Biochemist: The target is an HTH arsR-type domain-containing protein from Actinomycetes: MVVDELTDEVVDHLFHALADATRRDIVRRCVREELSVSRLAEAYPMSFAAVQKHVAVLHRAGLVTKRRSGRQQLVRTDLDAVRRARQVLDELEATWRARVDRMARLLAHDDADPAADDPAADDRGRGGNR

The starting nanobody is: EVQLVESGGGVVQPGRSLRLSCAASGFAISSHALHWVRQAPGKGLEWIGNIDDDGRTLYNPSLKSLVTISRDDSTNTLYLQMNSLRAEDTAIYYCARRNYSDVDRDSHLTEYWGKGTLVTVSS

Here is the predicted structure of the unmutated complex.
């Protein structure tokens, strides 16, 4: 049933795109309204071409969409992509927290509890082999 | 006519604070992104930061902890607050507005600059 997968490559593109202050600001500005590249370039101390390259990086990563309106391309932030980045970080935190909790239980007991690794999550609702 | 006029420069001692003003006319400052830029003697232009039409700011990372940009829409004035001034902050300070006319394909940039205000940090 998997239609889209978050491969390591897709995740890398997503976080690479967010690893720049200008691109994060573009994402922020385009949440509430569509903005042309010209309007975006008015806010940054760089060439129009440099802003286009930033938008291209964001678009390739799925963080923004483009819509043509007349002679302009309007840029809008795709909040689903932002939520996916949040999900990746949330999963890392949850894994880390489960490991810390298991370690704390092991350090608090002389006997290894056979259920000490119960926090290992096994949610196989997706059919992928990742 | 779009005009930008900086003021508030002068000689200040190291460690002091200074607030520069940029009086705008010919447009509402709440309708455009506005920039602060400086040029130290013998150096190129250094972007300090901006304030956009929503009132949100973006700063040069190397200056972020030292400066604050704000505006007063009722007086149509942009401000730059500088704290803990150092000798290397000696520069001419400009406010600027960038305007792209037309569509993305063949956009023409027009820049509006003030004449600058000199800040000298010296004991």

Structural biologist: Every structure and binding effect here is predicted, and none is measured.

Biochemist: Numbering sequentially along each chain, is p.Asp53Gly/p.Tyr100Glu/p.Val103Ala a nanobody variant I'd regret ordering?

Structural biologist: Probably; predicted binding gets far worse. In the template, our running best, CDR3 Tyr100 rests against target Ser38, Ala41, Glu42 and Phe48, with hydrogen bonds to Glu42 and Phe48. Binder Asp53 sits near target Glu33, and binder Val103 grazes target Arg71. The variant has no reliable pose, and this step can't separate the mutations.

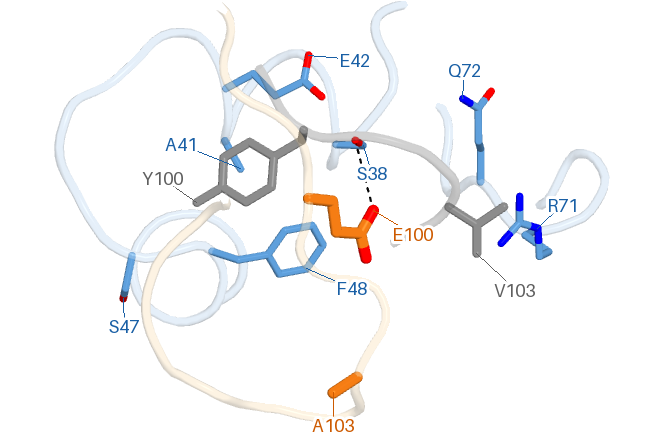
The p.Tyr100Glu/p.Val103Ala sites, with old side chains gray, new ones orange and target residues blue, including Glu42, Phe48 and Arg71. Each close-up shows one of several predicted models, with close polar atoms joined by dashes; the discussion ignores those that don't recur across predictions.

Biochemist: Would p.Leu34Met/p.Arg98Phe/p.Asn99Ser be a gain or a loss for binding?

Structural biologist: A large predicted loss. CDR3 Arg98 hydrogen-bonds to the target backbone at Ala41, Tyr44 and Met46, which phenylalanine's ring cannot do. Binder Asn99 only brushes target Glu42, and binder Leu34 makes no lasting contact. That makes position 98 the suspect, though it isn't isolated here.

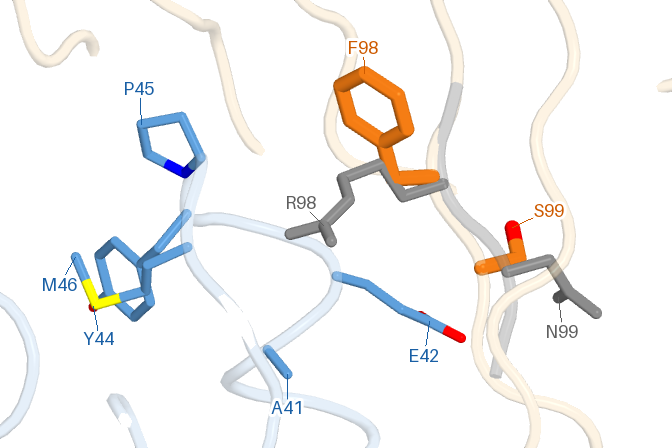
The p.Arg98Phe/p.Asn99Ser mutations overlaid on the template pose, with target Ala41, Glu42, Tyr44 and Met46.

Biochemist: Is the effect of p.Asp104Gln on affinity positive, negative, or null?

Structural biologist: About null, as modelled. CDR3 Asp104 hardly reaches target Arg71, while the glutamine hydrogen-bonds to it through its own backbone. That bond brings no evident benefit, so the template stays.

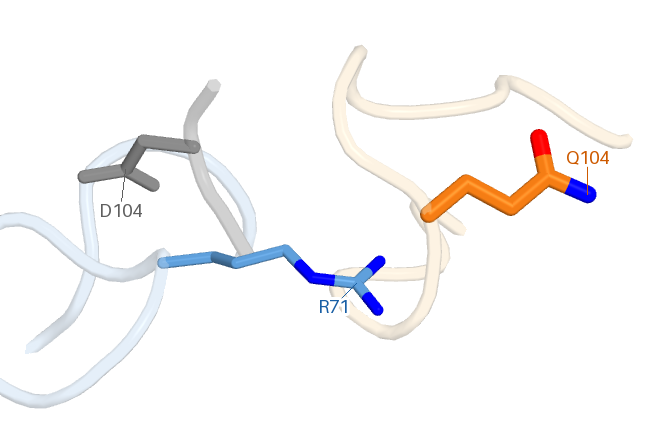
The p.Asp104Gln site by target Arg71, with the template overlaid on the new pose.

Biochemist: Would I regret ordering p.Tyr100Leu?

Structural biologist: Probably; computed binding is far worse. Leucine keeps hydrophobic character but loses the flat ring and the hydroxyl that bonds to the backbone of target Phe48. The variant can't be placed with confidence, suggesting that hydrophobicity alone is insufficient.

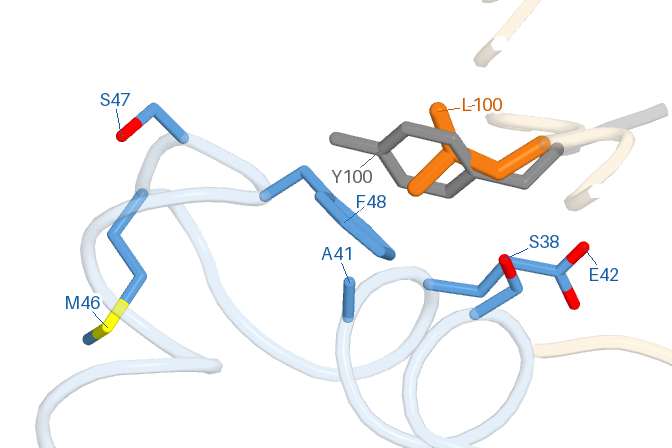
The p.Tyr100Leu site among target Ser38, Ala41, Glu42 and Phe48.

Biochemist: Is p.Tyr100His a gain or a loss?

Structural biologist: A large loss in predicted binding. Histidine is aromatic and can hydrogen-bond, yet no convincing complex emerges. It is probably too short to cover the same surface and reach the backbone of target Phe48.

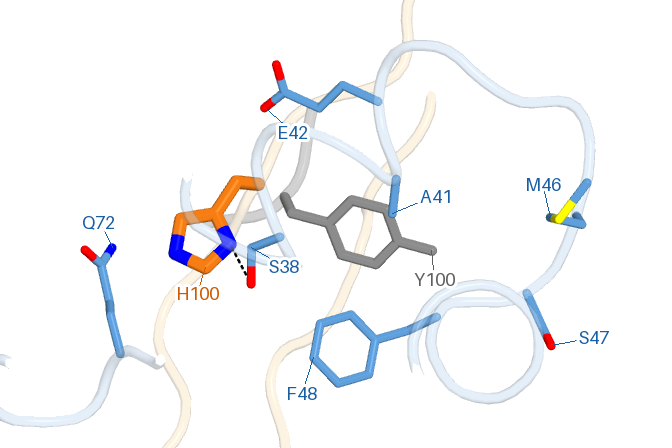
The p.Tyr100His site with target Ser38, Glu42, Phe48 and Gln72.

Biochemist: Is p.Arg98Tyr positive, negative, or null for affinity?

Structural biologist: Strongly negative in the prediction. Arginine's guanidinium can donate hydrogen bonds across the backbone carbonyls of target Ala41, Tyr44 and Met46. A hydroxyl on a rigid ring presumably can't reproduce that network, and the pose becomes uncertain.

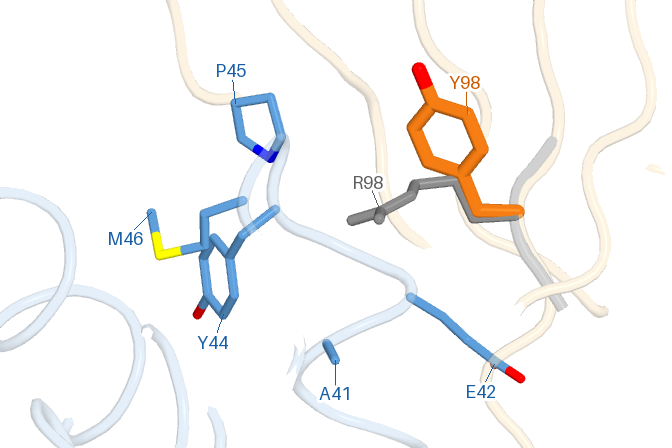
The p.Arg98Tyr variant overlaid on the template pose, near target Ala41, Tyr44 and Met46.

Biochemist: Is p.Arg98Ser an order I'd regret?

Structural biologist: Probably; expected binding is far weaker. Serine is unlikely to crowd anything, so excess bulk can't be the whole explanation at this position. More likely, it falls short of the target carbonyls that arginine reaches.

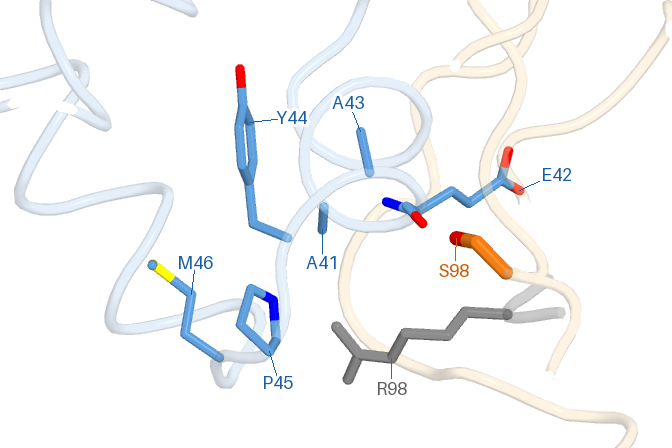
The p.Arg98Ser variant on the template pose, beside target Ala41 through Met46.

Biochemist: Would binding gain or lose from p.Leu58Gly?

Structural biologist: It is predicted to lose. CDR2 Leu58 lies against target Asp25 and Tyr44. Glycine removes that side chain and loosens the backbone, either of which might explain why no dependable pose remains.

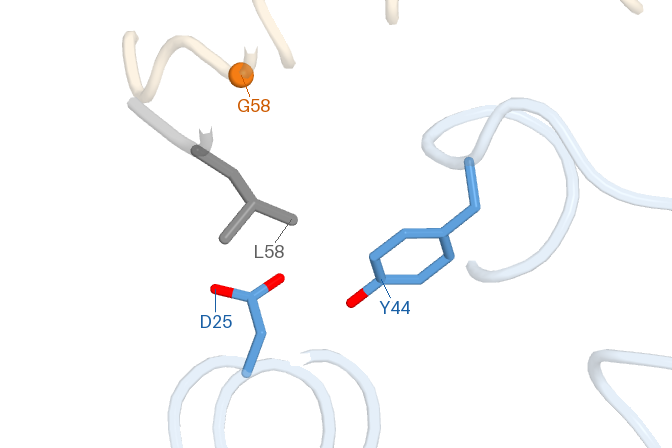
The p.Leu58Gly site with target Asp25 and Tyr44.

Biochemist: What sign does the effect of p.Asp52Leu/p.Arg56Ser/p.Arg98Asn take?

Structural biologist: Strongly negative for modelled affinity. In the template, CDR2 Asp52 forms salt bridges with target Arg28 and Arg29, while binder Arg56 sits near the like charges of target Arg28 and Arg32. The variant's contacts are unresolved. Losing binder Arg98 could suffice, so this says little about the other mutations.

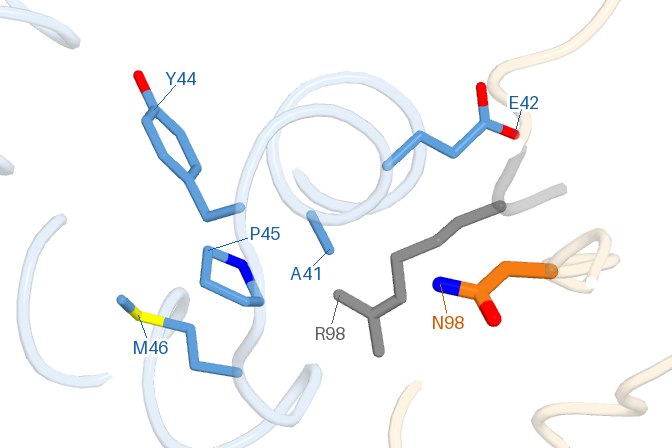
The p.Arg98Asn site with target Ala41, Tyr44 and Met46.

Biochemist: Would I regret p.Asp104Thr, binding-wise?

Structural biologist: Not really; predicted binding is essentially unchanged. Threonine gives up the faint contact with target Arg71, while binder Asp102 settles against target Gln72. Position 104 seems tolerant in this template, which stays as it is.

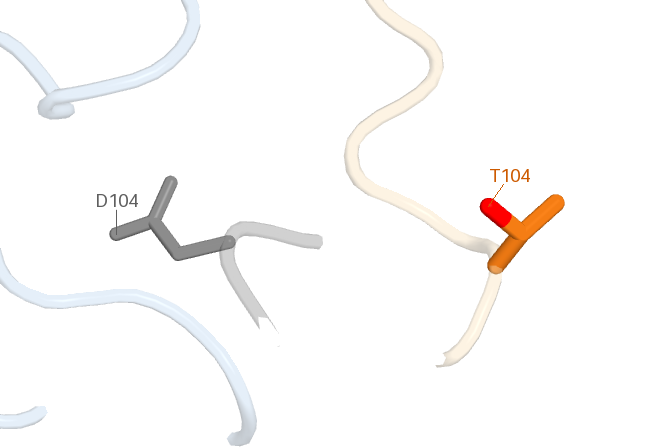
The p.Asp104Thr site, with the template overlaid on the new pose.

Biochemist: Would p.Asn50Glu be a gain or a loss?

Structural biologist: A large computed loss. CDR2 Asn50 hydrogen-bonds to the backbone of target Ala43. Glutamate is longer, negatively charged and lacks the amide donor, so it plausibly suits that backbone poorly, though there is no trustworthy pose to check.

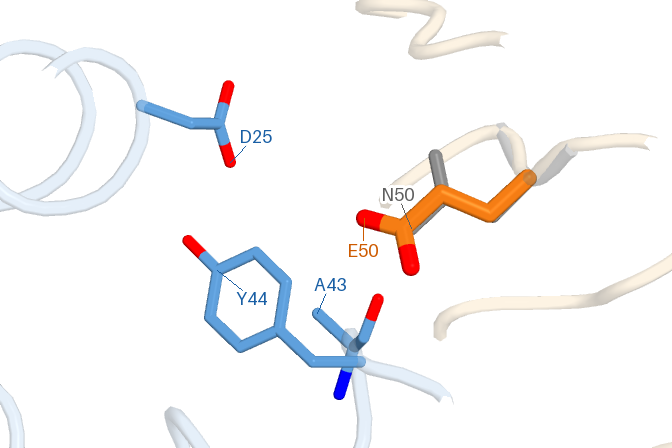
The p.Asn50Glu variant on the template pose, with target Asp25, Ala43 and Tyr44.

Biochemist: Is the effect of p.Leu58Val positive, negative, or null?

Structural biologist: Strongly negative for predicted affinity. Valine is shorter and branches nearer the backbone, so, like glycine, it may miss target Asp25 and Tyr44. The contacts don't explain why its penalty exceeds glycine's.

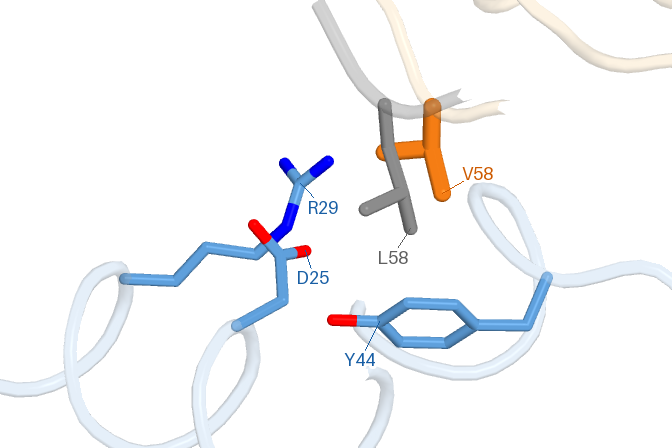
The p.Leu58Val site with target Asp25, Arg29 and Tyr44.

Biochemist: Would I be sorry to order p.Arg98Leu?

Structural biologist: Probably; modelled binding drops sharply. Leucine's side chain offers no hydrogen bonds to the target backbone. Aromatic, small polar and aliphatic replacements all fare badly, which points to a need for both arginine's reach and its donors.

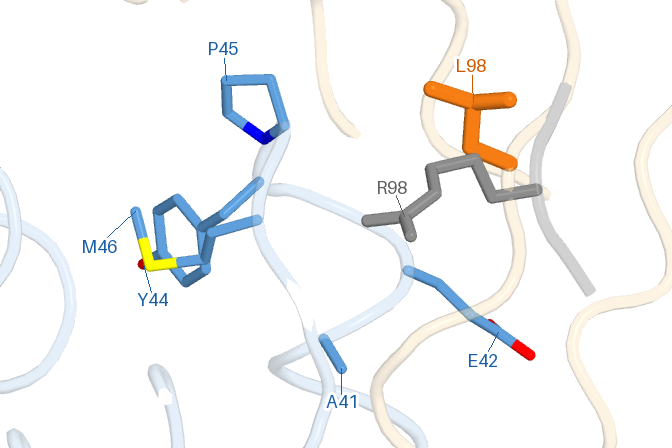
The p.Arg98Leu variant on the template pose, near target Ala41, Tyr44 and Met46.

Biochemist: Does p.Asp52Val bring a gain or a loss?

Structural biologist: A predicted gain, and it enters the template. The salt bridges to target Arg28 and Arg29 give way to valine packing against Arg29. Like-charge encounters also disappear between binder Asp54 and target Glu33, and between binder Arg56 and target Arg32. Packing and reduced repulsion may outweigh the salt bridges, which carry a cost in shedding water.

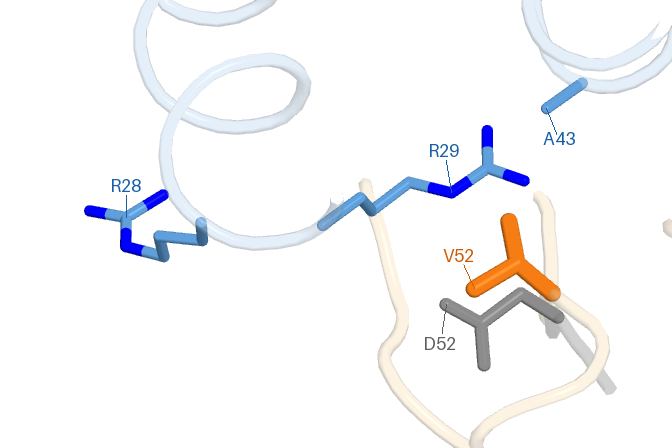
The p.Asp52Val site with target Arg28, Arg29 and Ala43.

Biochemist: On that template, is p.Arg56Tyr positive, negative, or null?

Structural biologist: Positive for computed affinity, so it carries forward. Here binder Arg56 forms a salt bridge with target Asp25 but lies against positively charged target Arg28. Tyrosine keeps that packing without the charge, binder Asp54 gains a salt bridge to the same arginine, and binder Leu58 regains target Asp25. Better electrostatics probably compensates for binder Asp104 losing contacts with target Ser38, Phe48 and Gln73.

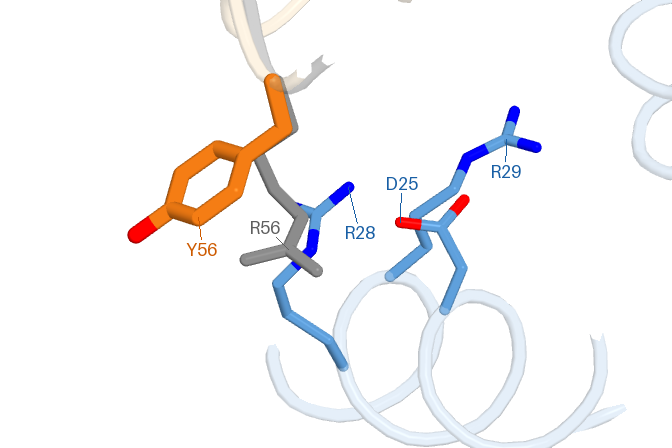
The p.Arg56Tyr site with target Asp25, Arg28 and Arg29.

Biochemist: Is p.Tyr56Ser/p.Val103Asp/p.Ser107Pro something I'd regret ordering?

Structural biologist: No, it improves predicted binding and becomes the template. Binder Ser56 hydrogen-bonds to target Arg28, replacing tyrosine's packing. In CDR3, Asp103 leans on target Arg71, which valine only skims, and Pro107 meets target Phe48, whereas the outgoing template's serine has no stable contact. Binder Ser101 and Asp104 add hydrogen bonds to target Ser38 and Val37, respectively. Proline may steady the loop, but no single mutation can take the credit.

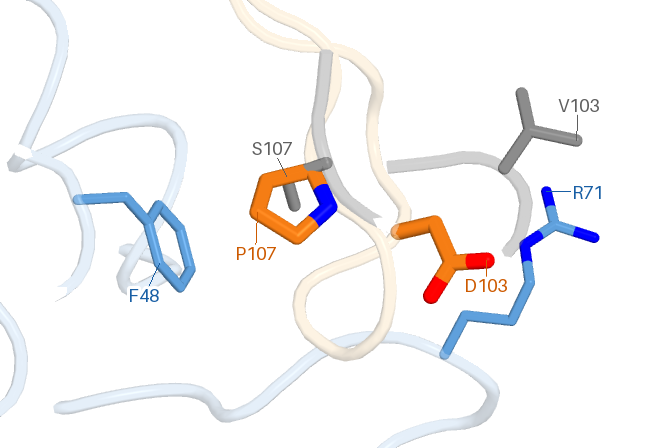
The p.Val103Asp/p.Ser107Pro sites by target Phe48 and Arg71, with the previous template overlaid on the new pose.

Biochemist: Would p.Asp102Tyr be a gain or a loss?

Structural biologist: Neither, by prediction, so it isn't kept. CDR3 Asp102 lightly touches target Arg71 and Gln72. Tyrosine rests against that glutamine, but binder Asp104 loses its packing with target Val37, and the changes may cancel.

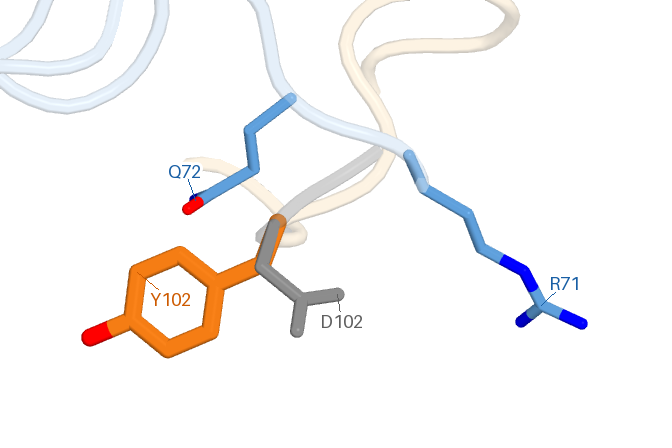
The p.Asp102Tyr site with target Arg71 and Gln72.

Biochemist: Which design ranks best overall?

Structural biologist: The one carrying p.Asp52Val/p.Arg56Ser/p.Val103Asp/p.Ser107Pro, with a confidently modelled interface and far better predicted binding than the start: EVQLVESGGGVVQPGRSLRLSCAASGFAISSHALHWVRQAPGKGLEWIGNIVDDGSTLYNPSLKSLVTISRDDSTNTLYLQMNSLRAEDTAIYYCARRNYSDDDRDPHLTEYWGKGTLVTVSS

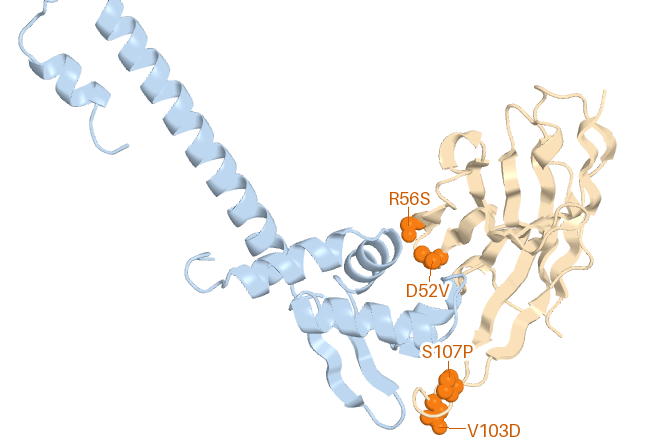
The whole final complex, with the target pale blue, the binder pale orange and side chains differing from the start as orange spheres.

Biochemist: What does this target want from a binder?

Structural biologist: The predictions favor a core of binder Arg98 and Asn50 hydrogen-bonding to the target backbone, Tyr100 supplying a ring and hydroxyl, and Leu58 supplying hydrophobic reach. Binder Ala33, His35 and Trp47 add packing along target Ala43 to Pro45, though they go untested.

Facing target Arg28 and Arg29, they favor a small hydrophobic side chain at binder position 52 and an uncharged one at 56, with acidic Asp54 nearby. Binder Asp103 and Pro107 are favored as a package with Ser56, while 102 and 104 tolerate the mutations tried in their respective templates. The predictions argue against replacing binder Arg98 or Tyr100, shortening Leu58, putting glutamate at 50, or leaving a positive charge beside target Arg28.